Side-chain substitutions in a minibinder against a DOMON domain-containing protein

The target is a DOMON domain-containing protein from Spirochaetaceae, and the sequence used may represent a single domain of it. The binding site is formed mainly by strands, with neighbouring loops and a helical segment, and it presents both nonpolar and acidic side chains.

Target sequence: MKKKFFLILMICLLSIPAFSEQRIEEKGFILVWETEADKLVVTLSAETTGWIAFGIGATSVMRDANIIMLWVDDEMGIAMAEDHFGTGKFKHASDIDLGGSQDVQVLTGRQTEDTTEITFTIPLDSGDEYDTVLERGEVYRLLLASNKSDKITWKHNSKYAADIEIR

Starting binder, 76 residues: SRRAKEIIEELKIRLTDTMNKLYIIFKRMKRLIKEALGDNSKKANKLVKKVEKIRKKTYKVFKKMLQMLEKLEKAA

Backbone model:
């Protein structure tokens, strides 16, 4: 009786939808993302002490992407971010300069001698016309980039692109 | 204690968020000065330098606050 009940309980636990960690490890990037209520929680790591970047919702190269520029500030040693928008295939501008708002929230970040890792959130729907609305179950174009310099510039030293599902 | 460490972590997150907001404010102040007075005017350059001096002082204060929280976390 108890052994059969335990087996039935284990089968029922296996039938509960499992939460799987959404993760990419490619070209020196480690990306983890998870939805929490009305936000996407993202941890991005790259093999650099310069800036790193996360882009989502591109329609052609960078066009239409919500782009989060991230770095660790040398003066305070804390993680910083700027919200940008892909204004063309090879162009982006800060949301502030475009008349939008900065909706990214930096939670934590750290930098070792060769690695930067930052955890941040973005809303699934910011209400800003420059941010892609992210819907659970939909697939979006992901862009990752990094540079050895903290100077926020157009050019990057490393990049990766893929299509990912927001669950 | 575990509760103390949780409070300290929340305070670090709040400080990080506050400094990100201040970074945007300082950037906007410099932009507004240049728009009001001209990008290359002597008056605009002087005021932008004053904003930058205030930013540096503010960052030093926040760095001390983060260092204090780290000491408290090690003691907790």
């Amino acid at each position: 009786m108890k052994k059969k009940f335990f087996l039935i309980l284990m089968i029922c636990l296996l039938s509960i939808p499992a939460f799987s960690e959404q993760r990419i490890e490619e070209k020196g990037f480690i990306l983890v993302w998870e939805t929490e209520a009305d936000k996407l929680v993202v941890t991005l790591s790259a093999e650099t002490t310069g800036w790193i970047a996360f882009g989502i919702g591109a329609t052609s190269v960078m066009r239409d992407a919500n782009i989060i520029m991230l770095w660790v500030d040398d003066e305070m040693g804390i993680a910083m971010a700027e919200d940008h928008f892909g204004t063309g295939k090879f162009k982006h501008a800060s949301d502030i300069d475009l008349g939008g708002s900065q909706d990214v929230q930096v939670l934590t970040g750290r930098q070792t001698e060769d690695t930067t890792e930052i955890t941040f959130t973005i809303p699934l729907d910011s209400g800003d016309e420059y941010d892609t609305v992210l819907e659970r179950g939909e697939v979006y174009r992901l862009l990752l980039a990094s540079n050895k310099s903290d100077k926020i510039t157009w050019k990057h030293n490393s990049k990766y692109a893929a299509d990912i599902e927001i669950r | 204690s575990r509760r103390a460490k949780e409070i300290i972590e929340e305070l670090k997150i709040r400080l990080t968020d506050t400094m990100n907001k201040l970074y945007i404010i300082f950037k906007r102040m410099k932009r507004l000065i240049k728009e009001a007075l001209g990008d290359n005017s002597k008056k605009a350059n002087k005021l932008v330098k004053k904003v930058e001096k205030i930013r540096k002082k503010t960052y030093k204060v926040f760095k001390k606050m983060l260092q204090m929280l780290e000491k408290l976390e090690k003691a907790a």

The binder meets the site with two helices. Helix 1 crosses the target's strands and reaches its helical residues Ile96 and Asp97, while helix 2 lies beside target Glu75, Met76 and Ile78. All structures are computed models, and all binding outcomes are predictions from them, not measurements. Each candidate is made from the best design so far, called the parent, and compared with it.

Candidate 1. Y23H weakens the modelled interaction. Binder Tyr23, in helix 1, rests against target Trp71, Met80 and Glu82 and hydrogen-bonds to Glu82. Histidine keeps these contacts, so they do not readily explain the loss, although its smaller, more polar ring may cover the nonpolar surface less well. In helix 2, Lys63 gains contact with target Met76 and Tyr59 loses target Glu75. The starting design remains the parent.

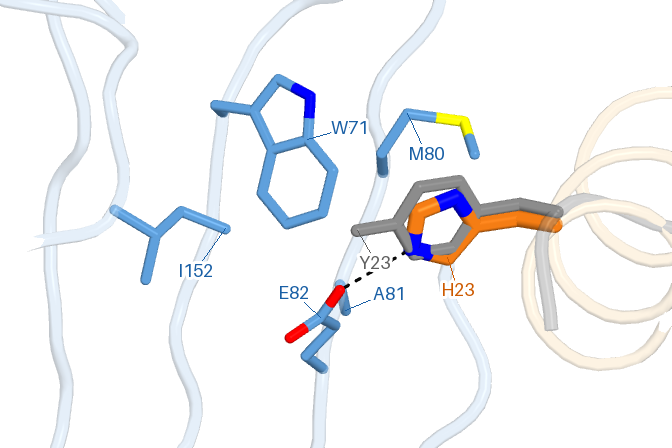
Y23H beside target Trp71, Met80 and Glu82, with the old side chain in gray, the new one in orange and target residues in blue. Each close-up shows one of several predicted models, with close polar atoms joined by dashes; only those that persist from model to model count as bonds in the text.

Candidate 2. With I13T, D17H, Y23K and Y59N together, the modelled interaction is far weaker. No reliable binding arrangement emerges, so only the old contacts can be described. Binder Ile13 lies against target Leu107, Asp17 grazes Gln105 and Val106, and Tyr59 covers Glu75 and Met76. Losing a nonpolar side chain and the rings at 23 and 59 plausibly strips away too much packing, but no single substitution can be blamed. None is kept.

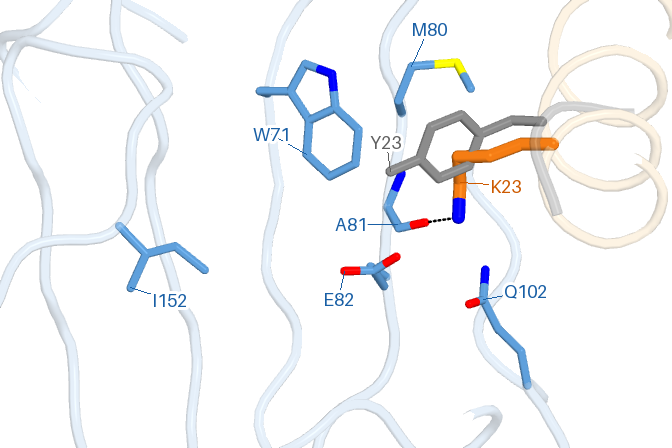
Y23K, with target Trp71, Met80 and Glu82.

Candidate 3. R31K leaves the modelled interaction about the same. Binder Arg31, in helix 1, forms a salt bridge with target Asp97 and a hydrogen bond to the backbone of Ile96. Lysine retains only the salt bridge, which suggests that the backbone bond adds little. The parent keeps arginine.

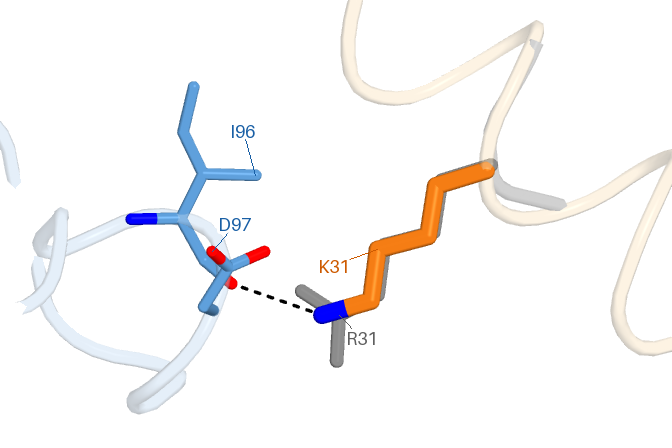
R31K, with target Ile96 and Asp97.

Candidate 4. I24L makes no appreciable difference to the modelled interaction. Binder Ile24, in helix 1, touches target Ile96 and Gln102, whereas leucine holds only Gln102. Elsewhere, binder Tyr59 picks up target Asp73 and Lys63 picks up Met76. A nonpolar side chain of equal size seems to serve as well here, and the parent is unchanged.

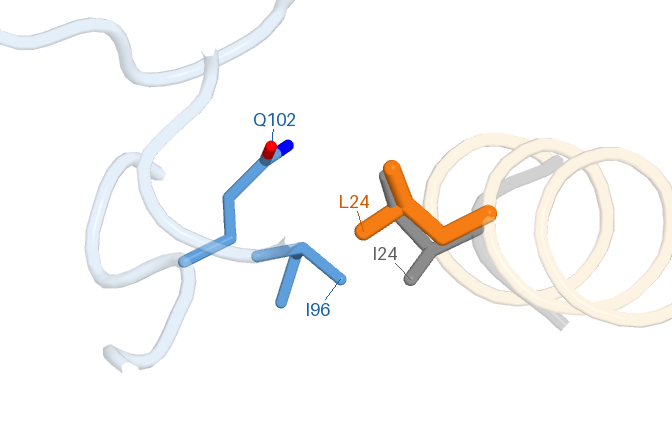
I24L, with target Ile96 and Gln102.

Candidate 5. After K42P, the modelled interaction is essentially unaltered. Neither lysine nor proline at this binder position makes a persistent contact with the target. Proline often disrupts helices, but it may be tolerated here because it falls near the beginning of helix 2. It is not carried forward.

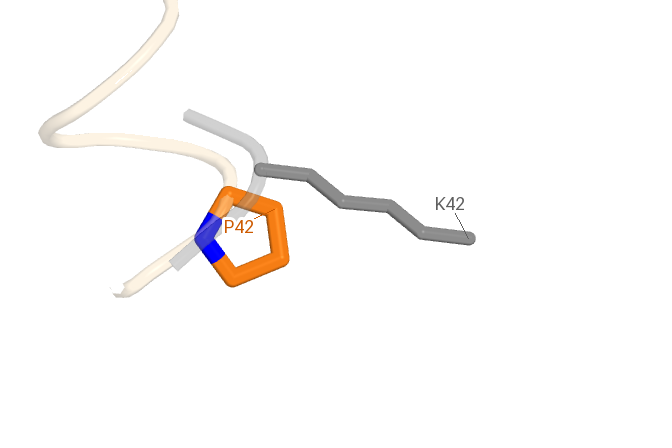
K42P, with no target residue near enough to be drawn.

Candidate 6. N20D makes the modelled interaction much weaker. In the parent, Asn20 of helix 1 hydrogen-bonds to the backbone of target Ala79 and Ala81 and sits against Met80 and Val106. With aspartate, the binder cannot be placed on the target with confidence. An asparagine amide both donates and accepts hydrogen bonds, which suits an exposed strand backbone. Aspartate has nearly the same shape but normally cannot donate, and it would put a charge beside nonpolar residues, so chemistry is a likelier cause than size. Asn20 stays.

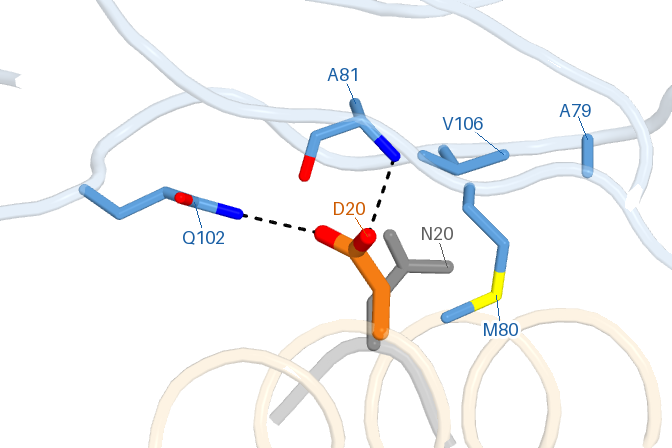
N20D, with target Ala79, Met80, Ala81 and Val106.

Candidate 7. The modelled interaction gets weaker with I24S. The short, polar serine only brushes target Ile96 and Gln102, both of which isoleucine contacts firmly. Since leucine is tolerated, binder position 24 appears to need enough nonpolar bulk to reach the target. Serine is not adopted.

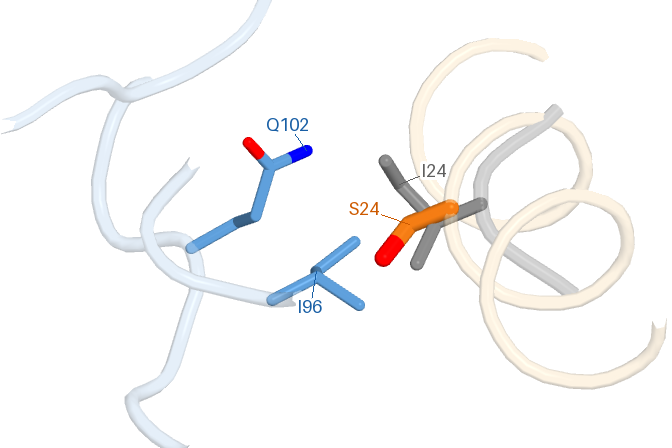
I24S, with target Ile96 and Gln102.

Candidate 8. Combining D17N, I24V, K27D and K56N greatly weakens the modelled interaction. The candidate has no dependable bound model. In the parent, Asp17 and Lys56 make only marginal contacts, and valine would shorten the reach of Ile24. Binder Lys27, in helix 1, forms a salt bridge with target Glu82, so aspartate there would replace attraction with repulsion. That reversal is a plausible cause, though it is not tested alone. The set is discarded.

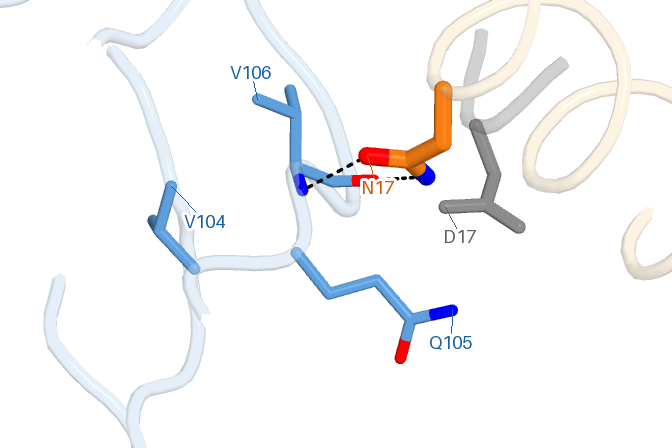
D17N, with target Val104, Gln105 and Val106.

Candidate 9. E9V, Y23F, R28A and R31H, all in helix 1, yield a weaker modelled interaction. Binder Phe23 still lies against target Trp71, Met80 and Glu82 but lacks the hydroxyl that bonds to Glu82. Binder His31 scarcely reaches target Asp97, and both the salt bridge and the bond to the Ile96 backbone disappear. The glancing contacts of binder Glu9 with target Thr108 and of Arg28 with Ile96 also go, while Tyr59 gains Asp73. The lost polar bonds probably matter most, but their shares cannot be separated. The parent stands.

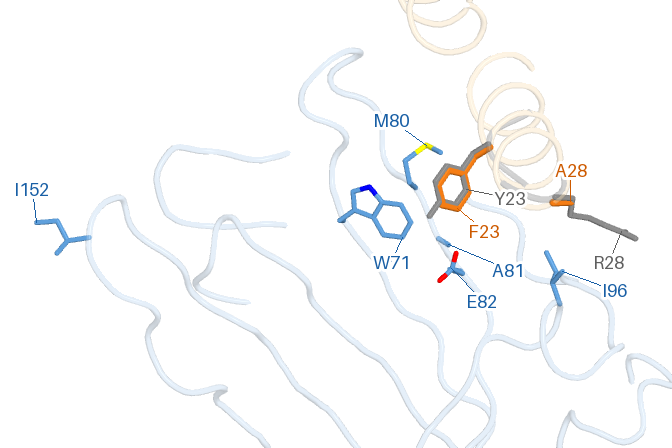
Y23F and R28A, with target Trp71, Met80, Glu82 and Ile96.

Candidate 10. The modelled interaction falls sharply with I13F, Y23R, I24F and R28P. No trustworthy complex is obtained. Bulky rings replace the binder isoleucines that meet target Leu107, Ile96 and Gln102, and a charged chain replaces the ring beside target Trp71. Proline at 28, unlike that at 42, falls within the helix that carries most of the interface and could distort it. Any of these may contribute, and none is retained.

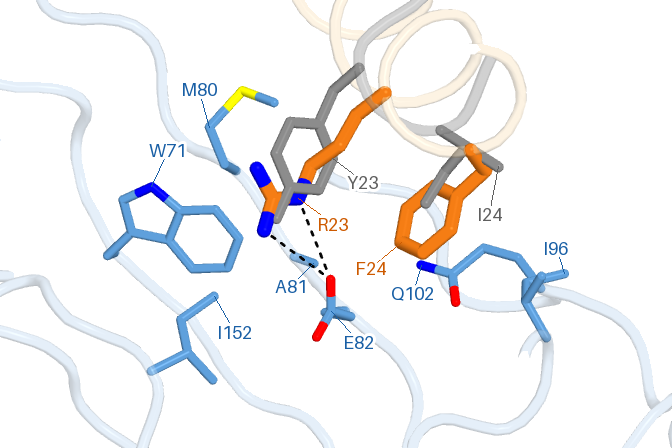
Y23R and I24F, with target Trp71, Met80, Glu82, Ile96 and Gln102.

Candidate 11. M19Y, N20Y, Y23W and K27Y together leave the modelled interaction far weaker. The binder's position on the target becomes uncertain. Large aromatic residues now line the face of helix 1, where Met19 touches target Met76 and Ile78 in the parent. They may crowd the site, and they also remove the Asn20 amide and the Lys27 charge. The parent is unchanged.

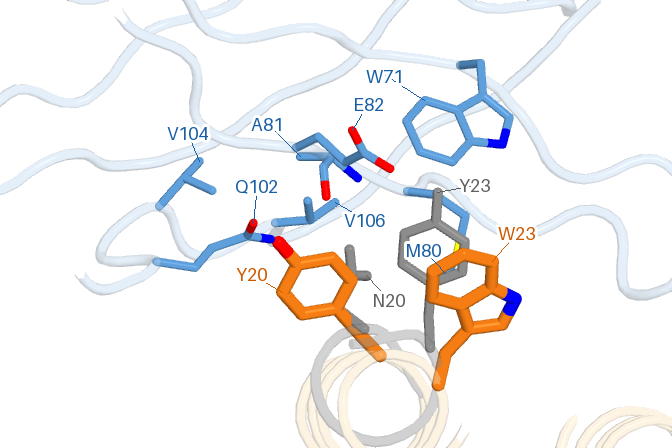
N20Y and Y23W, with the candidate laid onto the parent's pose beside target Trp71, Met80, Glu82 and Val106.

Candidate 12. K56E has little effect on the modelled interaction. Binder Lys56, in helix 2, only skims target Glu75, and glutamate makes no lasting contact. The charge reversal is presumably tolerated because this position is peripheral, whereas the neighbouring binder Arg55 forms the salt bridge to Glu75. Lys56 is kept.

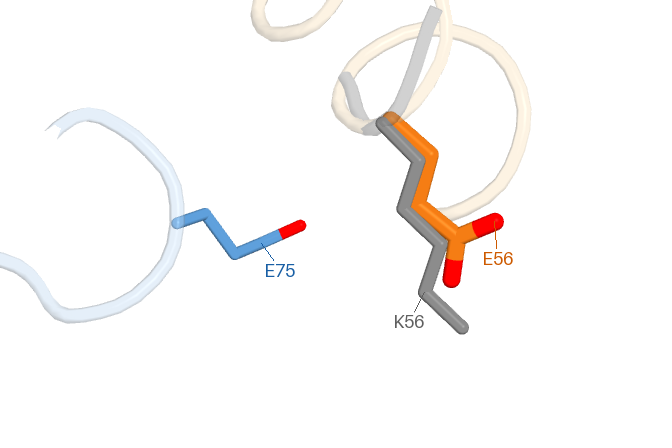
K56E, with target Glu75.

Candidate 13. With T16I, R28M, L66F and K74A, the modelled interaction gets stronger. In helix 1, Ile16 keeps threonine's contact with target Val106 and adds Ile78, while Met28 settles against target Ile96, which arginine only grazes. In helix 2, Phe66 meets target Ile78 as leucine does, and position 74 has no steady contact before or after. Better coverage of nonpolar target residues is a reasonable explanation, but the credit belongs to the set as a whole. This candidate becomes the parent.

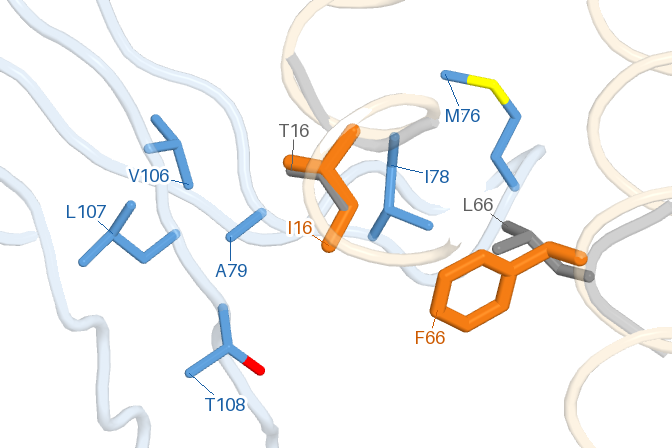
T16I and L66F, with target Met76, Ile78 and Val106.

Candidate 14. Against the new parent, M19H, R55K, F62W and F66R weaken the modelled interaction. Binder His19 adds target Met80 to its contacts with Met76 and Ile78, and Trp62 lies against Met76 and Ile78, where phenylalanine only brushes Met76. Binder Arg66 trades packing against Ile78 for a hydrogen bond to the Met76 backbone, and Arg31 gains one to the Asp97 backbone. However, binder Lys55 does not keep the salt bridge to target Glu75, and Tyr59 loses that residue too. The release of Glu75 and the polar groups placed by a nonpolar patch may outweigh the added contacts. None is carried forward.

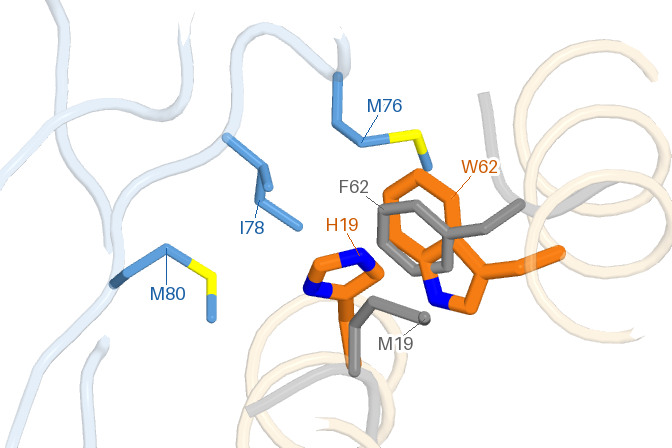
M19H and F62W, with target Met76, Ile78 and Met80.

Candidate 15. R31K, made this time in the new parent, leaves the modelled interaction much as it was. Lysine loses arginine's packing against target Asp97 but preserves the salt bridge. As in candidate 3, a positive charge that reaches Asp97 seems sufficient. Arg31 remains.

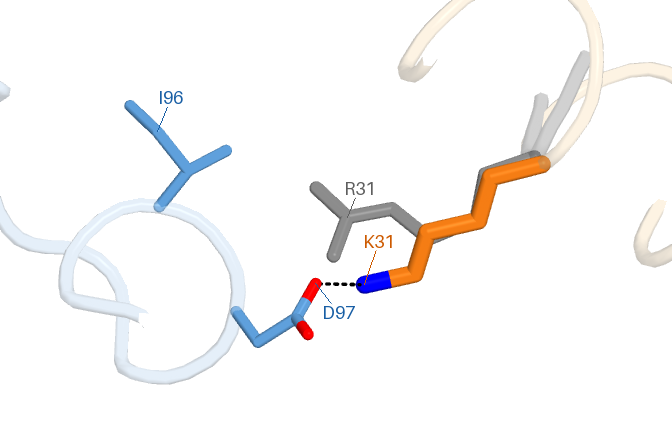
R31K, with target Ile96 and Asp97.

Candidate 16. M19A strengthens the modelled interaction. Despite its small size, binder Ala19 still touches target Met76 and Ile78. Binder Asn20 loses contact with target Val106, and Ile24 with Ile96, so the contacts do not account for the gain. Alanine favors helices and may fit more easily than methionine near Ile16 and Phe66, but this is an inference. The substitution is kept.

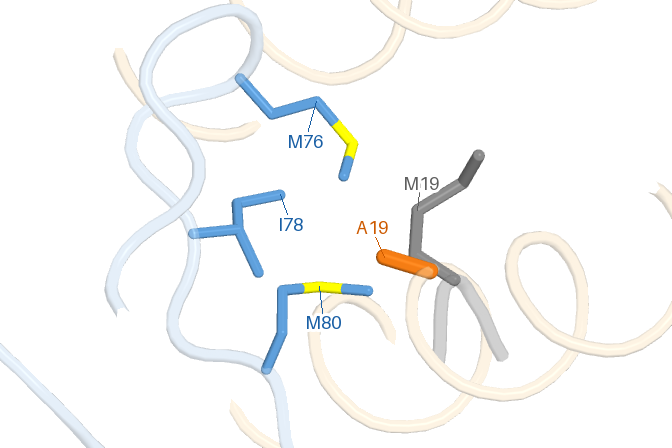
M19A, with target Met76, Ile78 and Met80.

Candidate 16 is the best design overall and carries T16I, M19A, R28M, L66F and K74A. Its modelled interaction is far stronger than that of the starting design, and its interface is predicted with confidence.

Final binder: SRRAKEIIEELKIRLIDTANKLYIIFKMMKRLIKEALGDNSKKANKLVKKVEKIRKKTYKVFKKMFQMLEKLEAAA

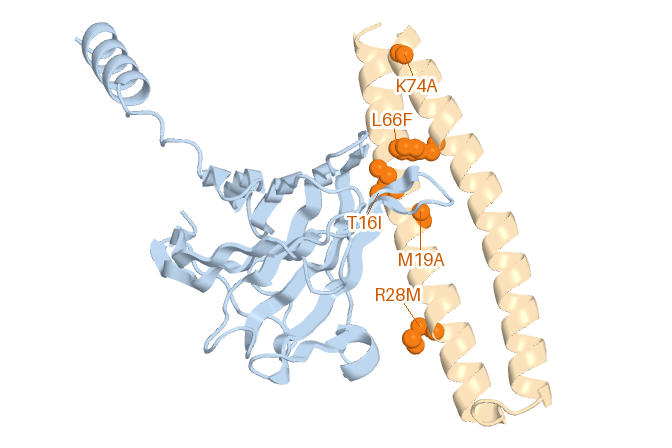
The final complex, with the target in pale blue, the binder in pale orange and the side chains that differ from the start as orange spheres.

For this target, the predictions favor a binder with asparagine at 20 to bond to the backbone of target Ala79 and Ala81, and tyrosine at 23 to cover Trp71 and Met80 while bonding to Glu82. Around these, they favor nonpolar side chains: small alanine at 19, isoleucine or leucine at 24 and, with support only as part of a set, Ile16, Met28 and Phe66, although Met28 is not among the final contacts. Binder Ile13 covers target Leu107, and Tyr59, Phe62 and Lys63 surround target Met76. Positive charges face the target's acidic residues, with Lys27 at Glu82, arginine or lysine at 31 at Asp97, and Arg55 at Glu75. The predictions argue against aspartate at 20, histidine at 23 and serine at 24. On the less direct evidence of combined substitutions, they also disfavor breaking the salt bridges, crowding helix 1 with large rings or interrupting it with proline, and placing charged or polar side chains against target Met76 and Ile78 at positions 19 and 66.